# Side-chain replacements in a minibinder against a Pasteurellaceae toxin

The target was a toxin from Pasteurellaceae, or possibly one domain of it.

Target sequence: MYKLSAQALRDQEKLFRYSISQFGVQQTESYFADLKHILNLLADFPTMGTSAEYIRGGLRMHTHQSHTIYYRIKADHIFIVRILHNQMNHKRYI

Starting binder: SAAARAAMMRRFERRMGRVRRLMRQHEEATEVEENGSGAERRAAQQLKRDIEDRIKRIMQRFLRNQRRIRAGEMTEEEDEQEAAEEEQ

Predicted starting complex, target first:
């Protein structure tokens, strides 16, 4: 089980709008189906990501295609903190 | 096509509007949880769990139904009816 932060939800909104405009319907459907799959996989195997302690204590990360998912492991779920494009300065936006 | 993009964007924007309203209700329930008595706190906790589940289902169904609409297995009207029935 995973839960999205308010900021991660806004990250998804921006990504969705960008993807529709740049790549169209079918590619957007595919990308977001893959993203949903990866989020569920991270929830099932929380340690498959790597440490992002250099940004903030307890933070983990997993890169999927052109984006990096930042999350924390909680007792019964993972908490998705941000979903940021790999070209961004991630320290500035976390 | 341009029409298909616009339709998908409109459907997405409606879902995100509902999700943002649910997030506001979740924030309000958090405030009740923090300031309430035992019974009020327990009710607020349950409401928060229900809201979290609703948000997850909205996005899961959006993507599933988008594929079904593109495949001709579902109409946009049927998708909107399903979404309306979930909303109160």
């Amino acid at each position: 089980m995973y839960k999205l932060s308010a900021q991660a939800l806004r990250d998804q909104e921006k990504l969705f709008r960008y993807s529709i405009s740049q790549f169209g319907v079918q590619q957007t459907e595919s990308y977001f189906a893959d993203l949903k799959h990866i989020l569920n996989l991270l929830a099932d195997f929380p340690t498959m990501g790597t440490s992002a302690e250099y940004i903030r204590g307890g933070l983990r990360m997993h890169t999927h295609q052109s984006h990096t998912i930042y999350y924390r492991i909680k007792a019964d779920h993972i908490f998705i903190v941000r979903i940021l494009h790999n070209q961004m300065n991630h320290k500035r936006y976390i | 096509s341009a029409a298909a993009r616009a339709a998908m964007m409109r459907r997405f924007e409606r879902r995100m509007g509902r999700v943002r309203r649910l997030m506001r209700q979740h924030e309000e329930a958090t405030e009740v949880e923090e300031n309430g008595s035992g019974a009020e706190r327990r009710a607020a906790q349950q409401l928060k769990r229900d809201i979290e589940d609703r948000i997850k289902r909205i996005m899961q169904r959006f993507l599933r139904n988008q594929r079904r609409i593109r495949a001709g297995e579902m109409t946009e009207e049927e998708d909107e009816q399903e979404a309306a029935e979930e909303e109160q």

All structures and effects on binding were computed with a model, not measured.

## F12N/M23R

The F12N/M23R mutant ranked lower than the starting design, which remained the incumbent. In the binder's first helix, Phe12 had rested against target Glu13 and Phe16, and Met23 against target Ala6 and Leu9. The mutant could not be placed reliably. Polar side chains probably suited this packing poorly, although neither replacement could be blamed alone.

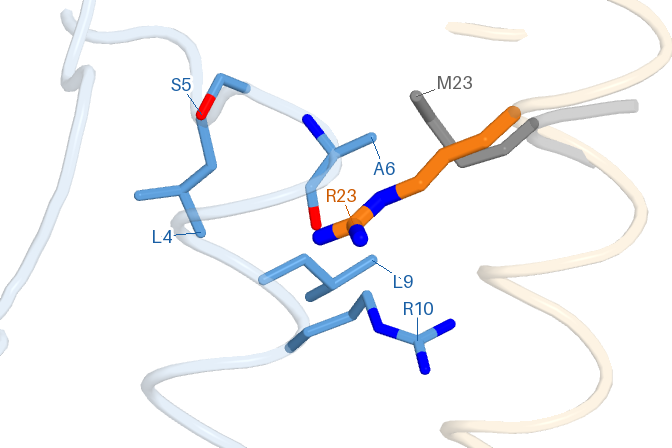
M23R laid onto the earlier pose near target Ala6, Leu9 and Arg10, with the old side chain gray, the new one orange and target residues blue. These views use one predicted model apiece and draw its polar contacts as dashes; only those that persist from model to model count as bonds in the text.

## K56E/L63M

Predicted affinity increased with K56E/L63M, and this second-helix mutant became the incumbent. Binder Lys56 had only grazed target Met1, whereas Glu56, with the opposite charge, formed a salt bridge to target Lys36. Flexible Met63 lay against target Phe16 and Glu29, in place of the leucine's contact with Phe32. The charge pairing, the repacking or both may have contributed.

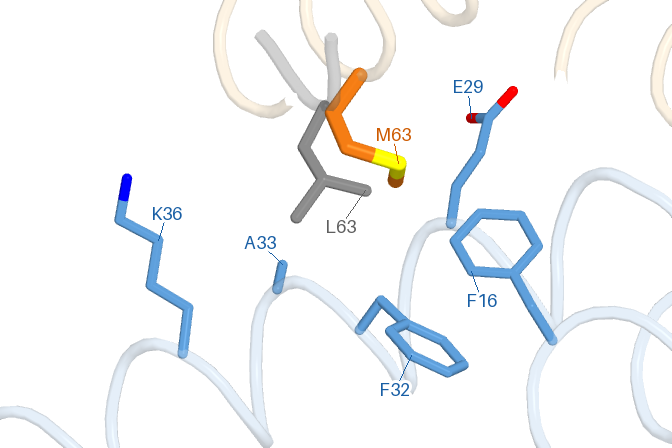
L63M with target Phe16, Glu29, Phe32 and Lys36.

## R5N

R5N was predicted to impair binding and was dropped. Binder Arg5, early in the first helix, had lain along target Ile20 and Gly24 and hydrogen-bonded to the backbone of Ser21. Asparagine, apparently too short to do the same, only brushed that surface. Binder Met8 also lost contact with target Thr28.

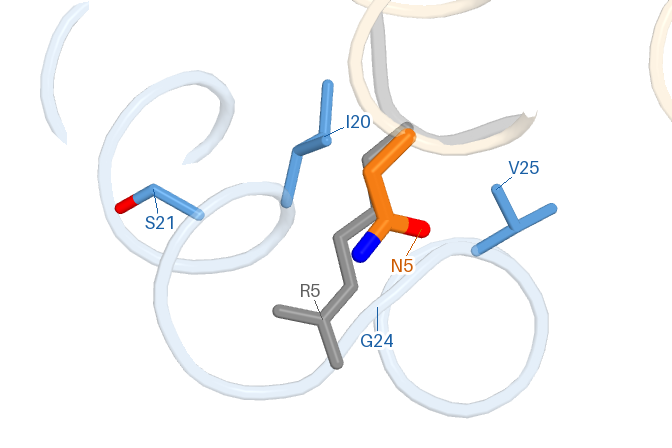
R5N with target Ile20, Ser21, Gly24 and Val25.

## F12Y/E27D

The F12Y/E27D mutant was expected to be a weaker binder than the incumbent and was not kept. Binder Phe12 had contacted target Glu13, Phe16 and Arg17, while binder Glu27 had no consistent partner. Burying a tyrosine hydroxyl may have been costly, but the mutant had no dependable pose, and an effect of the shorter aspartate could not be excluded.

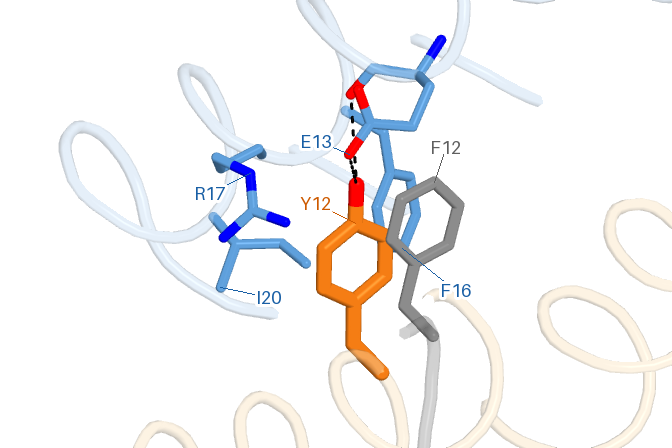
F12Y with target Glu13, Phe16, Arg17 and Ile20.

## R5K/E52S

With R5K/E52S, predicted affinity decreased, leaving the incumbent in place. Binder Lys5 preserved the hydrogen bond to the target's Ser21 backbone and the contact with Gly24, but not that with Ile20. In the second helix, Glu52 had formed a salt bridge with target Lys3, whereas the small, neutral serine made no lasting contact. Either loss could have mattered.

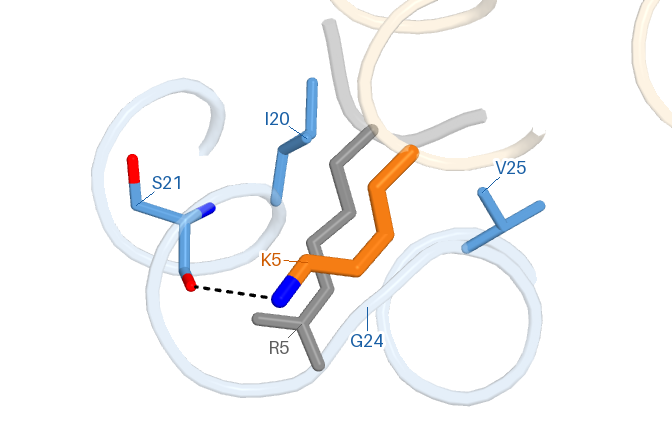
R5K with target Ile20, Ser21 and Gly24.

## F12L

F12L ranked far higher and was carried forward. Where the phenylalanine had met target Glu13, Phe16 and Arg17, leucine settled against Phe16, Arg17 and Ile20, and the binder shifted. Binder Met9 gained contact with target Ser21, and Met16 with target Phe16 and Arg17. In exchange, binder Arg5 left target Gly24, and Met8 left target Phe16 and Val25. The smaller hydrophobic side chain probably let the first helix seat better against the target helix.

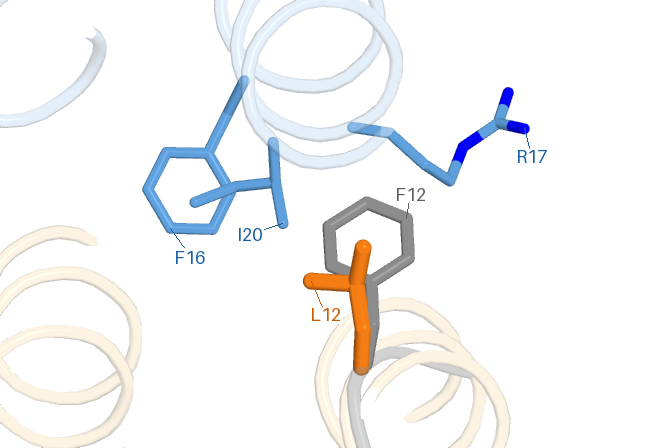
F12L with target Phe16, Arg17 and Ile20, the old binder laid onto the new pose.

## H26I

Predicted affinity decreased sharply with H26I, which was discarded. Binder His26, late in the first helix, had leaned on target Leu9, but isoleucine found no stable partner. The pose moved and undid part of the preceding rearrangement: binder Met9, Leu12 and Met16 parted from target Ser21, Ile20 and Phe16, respectively. Renewed contacts by binder Arg5 and Met8 evidently did not compensate.

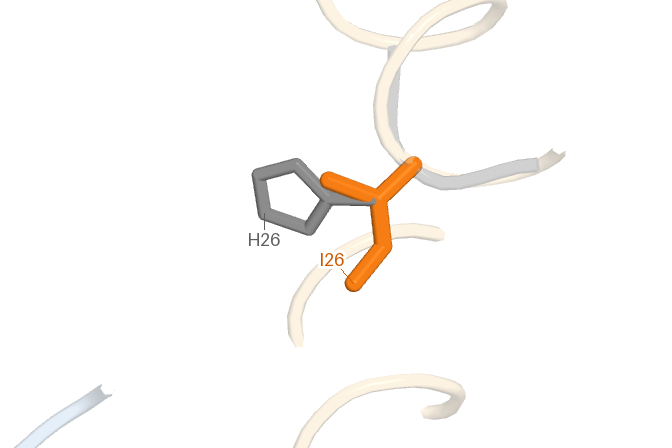
H26I, the old binder laid onto the new pose, with no target residue near enough to draw.

## L12I

L12I was predicted to impair binding severely, so leucine stayed. Of the leucine's partners on the target, Phe16, Arg17 and Ile20, isoleucine retained only Ile20. Since the two side chains are isomers, the result pointed to shape: branching next to the backbone probably kept isoleucine from filling the same space.

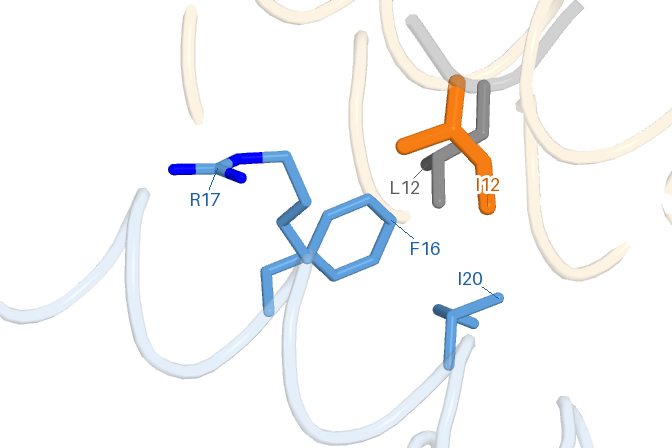
L12I with target Phe16, Arg17 and Ile20.

## R5S/F62M

The R5S/F62M mutant ranked far lower than the incumbent and was set aside. Binder Arg5 had hydrogen-bonded to the target's Ser21 backbone, and Phe62 in the second helix had covered target Phe16 and Ile20. No trustworthy pose emerged for the mutant. The loss of arginine's reach and of the aromatic ring were both plausible causes, but they were not separated.

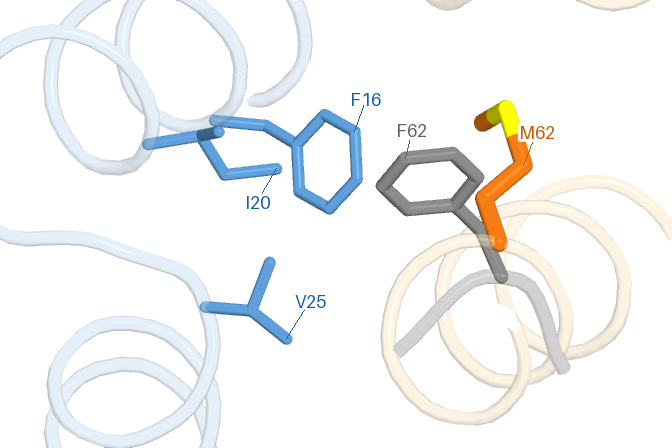
F62M with target Phe16, Ile20 and Val25.

## M23I

M23I was predicted to improve binding greatly and gave the next incumbent. Binder Met23 had touched target Leu9, Arg10 and Glu13, whereas Ile23 sat over Ala6, Leu9 and Arg10. Binder His26 and Glu52 both gained hydrogen bonds to the backbone of target Leu4, and Glu52 also packed against that residue. The compact, branched isoleucine may have drawn this end of the binder toward the target's strand.

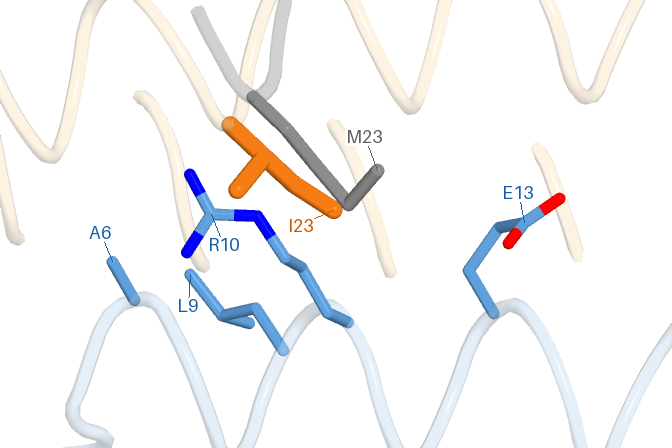
M23I with target Ala6, Leu9, Arg10 and Glu13.

## E13L

Predicted affinity was essentially unchanged by E13L in the binder's first helix, and the incumbent stood. Glutamate and leucine alike only skimmed target Arg17, suggesting that the negative charge contributed little in this pose.

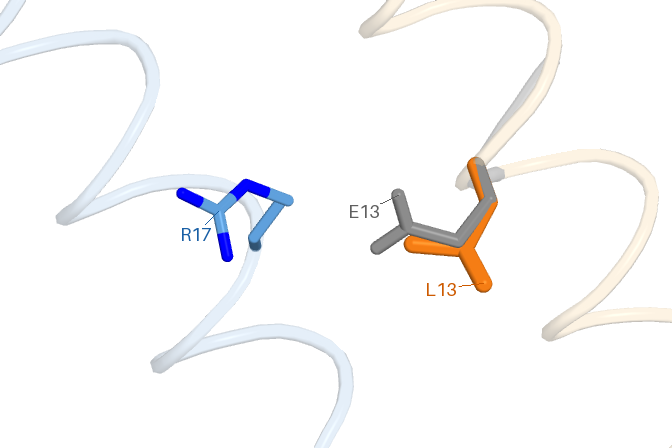
E13L with target Arg17.

## H26Q

H26Q ranked about level with the incumbent and was not adopted. Glutamine reproduced both the histidine's hydrogen bond to the target's Leu4 backbone and its contact with Leu9. Taken with H26I, this suggested that the position needed a polar side chain of sufficient reach, though not necessarily a ring.

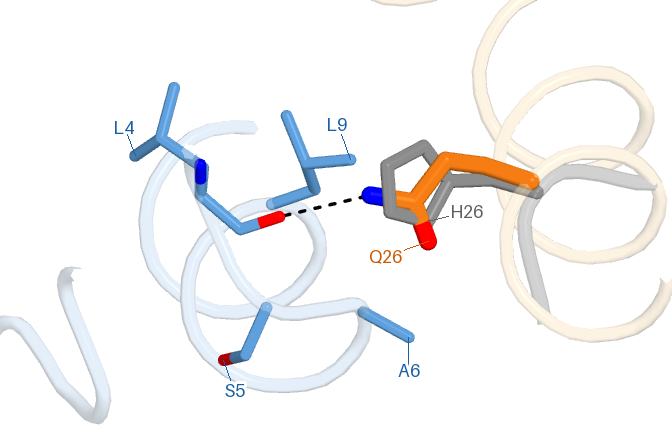
H26Q with target Leu4, Ser5, Ala6 and Leu9.

## I23L

A weaker binder was expected from I23L, so isoleucine was retained. Leucine contacted target Leu9, Arg10 and Glu13, as methionine had, and gave up Ala6. Binder His26 lost its hydrogen bond to target Leu4, and binder Glu27 its contact with target Ala6. Separation of the like charges of binder Arg49 and target Lys3 apparently did not offset these losses.

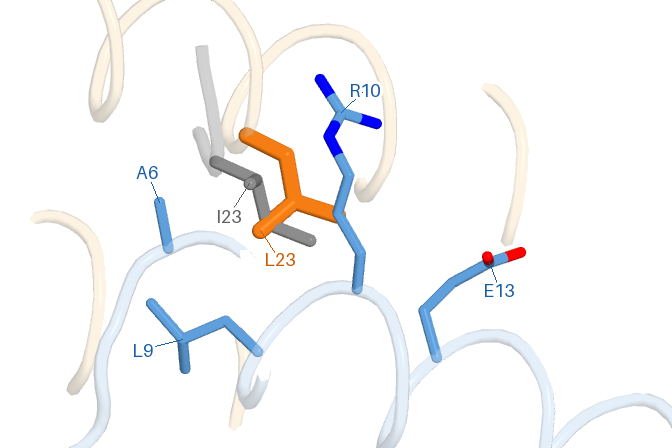
I23L with target Ala6, Leu9, Arg10 and Glu13.

## E13W/R67H

The E13W/R67H pair made no appreciable difference to predicted affinity and was not carried forward. Binder Trp13 lay against target Arg17, which the glutamate had scarcely reached. In the second helix, His67 exchanged the arginine's salt bridge to target Glu29 for a hydrogen bond and added contacts with target Val25 and Gln26. The replacements may have been individually neutral or may have cancelled.

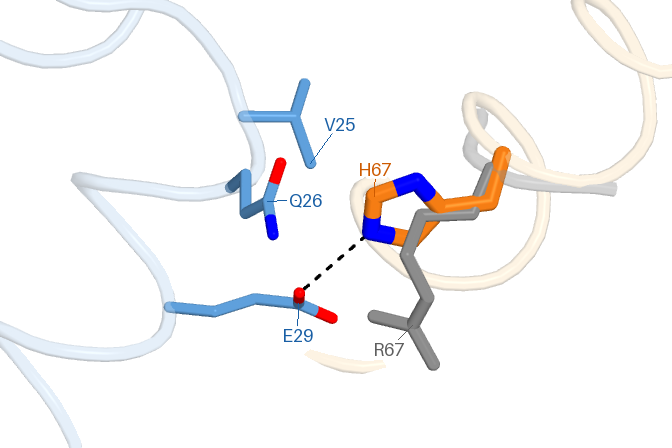
R67H with target Val25, Gln26 and Glu29.

## R5H/Q66E

The R5H/Q66E mutant was expected to bind about as well as the incumbent, which was kept. Binder His5 rested on target Ser21 without the arginine's hydrogen bonds, and Glu66 touched target Val25 just as the similarly shaped glutamine had. The hydrogen bonds from position 5 therefore seemed dispensable in this setting.

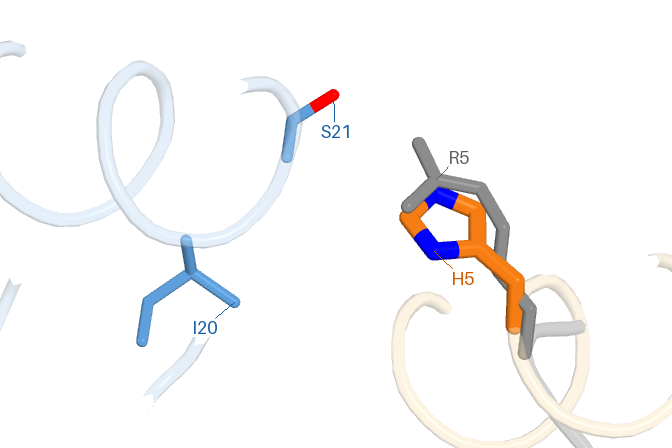
R5H with target Ile20 and Ser21.

## E52L

E52L ranked lower and did not displace the incumbent. Leucine kept the contact with target Leu9, but its nonpolar side chain could not hydrogen-bond to the Leu4 backbone. Binder His26 also lost its bond to that backbone, and binder Ile23 left target Ala6. The glutamate thus appeared to help hold this end of the interface together.

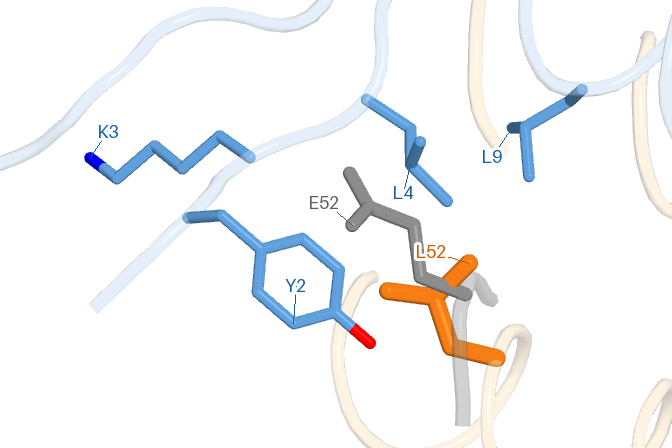
E52L with target Tyr2, Lys3, Leu4 and Leu9.

## Final design

The best design carried F12L/M23I/K56E/L63M and ranked far higher than the start.

Final sequence: SAAARAAMMRRLERRMGRVRRLIRQHEEATEVEENGSGAERRAAQQLKRDIEDRIERIMQRFMRNQRRIRAGEMTEEEDEQEAAEEEQ

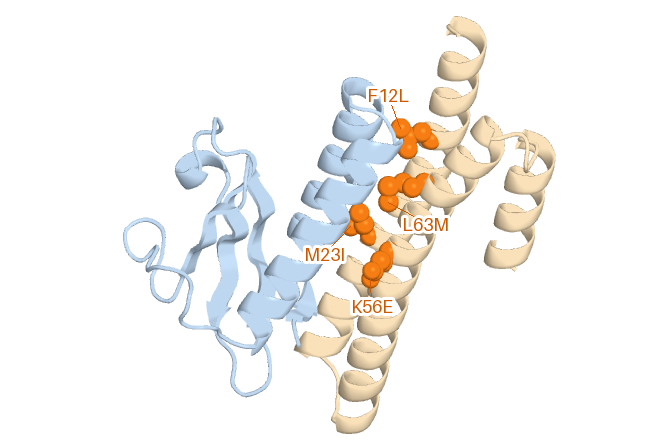
The final complex, with the target pale blue, the binder pale orange and side chains that differ from the start as orange spheres.

## What the target wants from a binder

The predictions favored closely fitted hydrophobic side chains along the target helix from Ala6 to Ser21. Shape mattered most clearly at binder position 12, with leucine against target Phe16, Arg17 and Ile20, and at position 23, with isoleucine over target Ala6, Leu9 and Arg10. Binder Met16, Met59, Phe62 and Met63 completed the packing around target Phe16.

Beside the target's Leu4 backbone, the predictions favored hydrogen-bonding side chains: histidine or glutamine at binder position 26 and glutamate at 52. Binder Glu56, opposite target Lys36, was favored jointly with Met63. Position 13 was tolerant, and His5, Glu66 and His67 were accepted within double mutants.

The replacements to avoid, by these predictions, were isoleucine at binder position 12, leucine or methionine at 23, aliphatic side chains at 26 or 52, and asparagine at 5. Polar groups at 12 or 23 and loss of the ring at 62 were also suspect, although they were tested only alongside other replacements.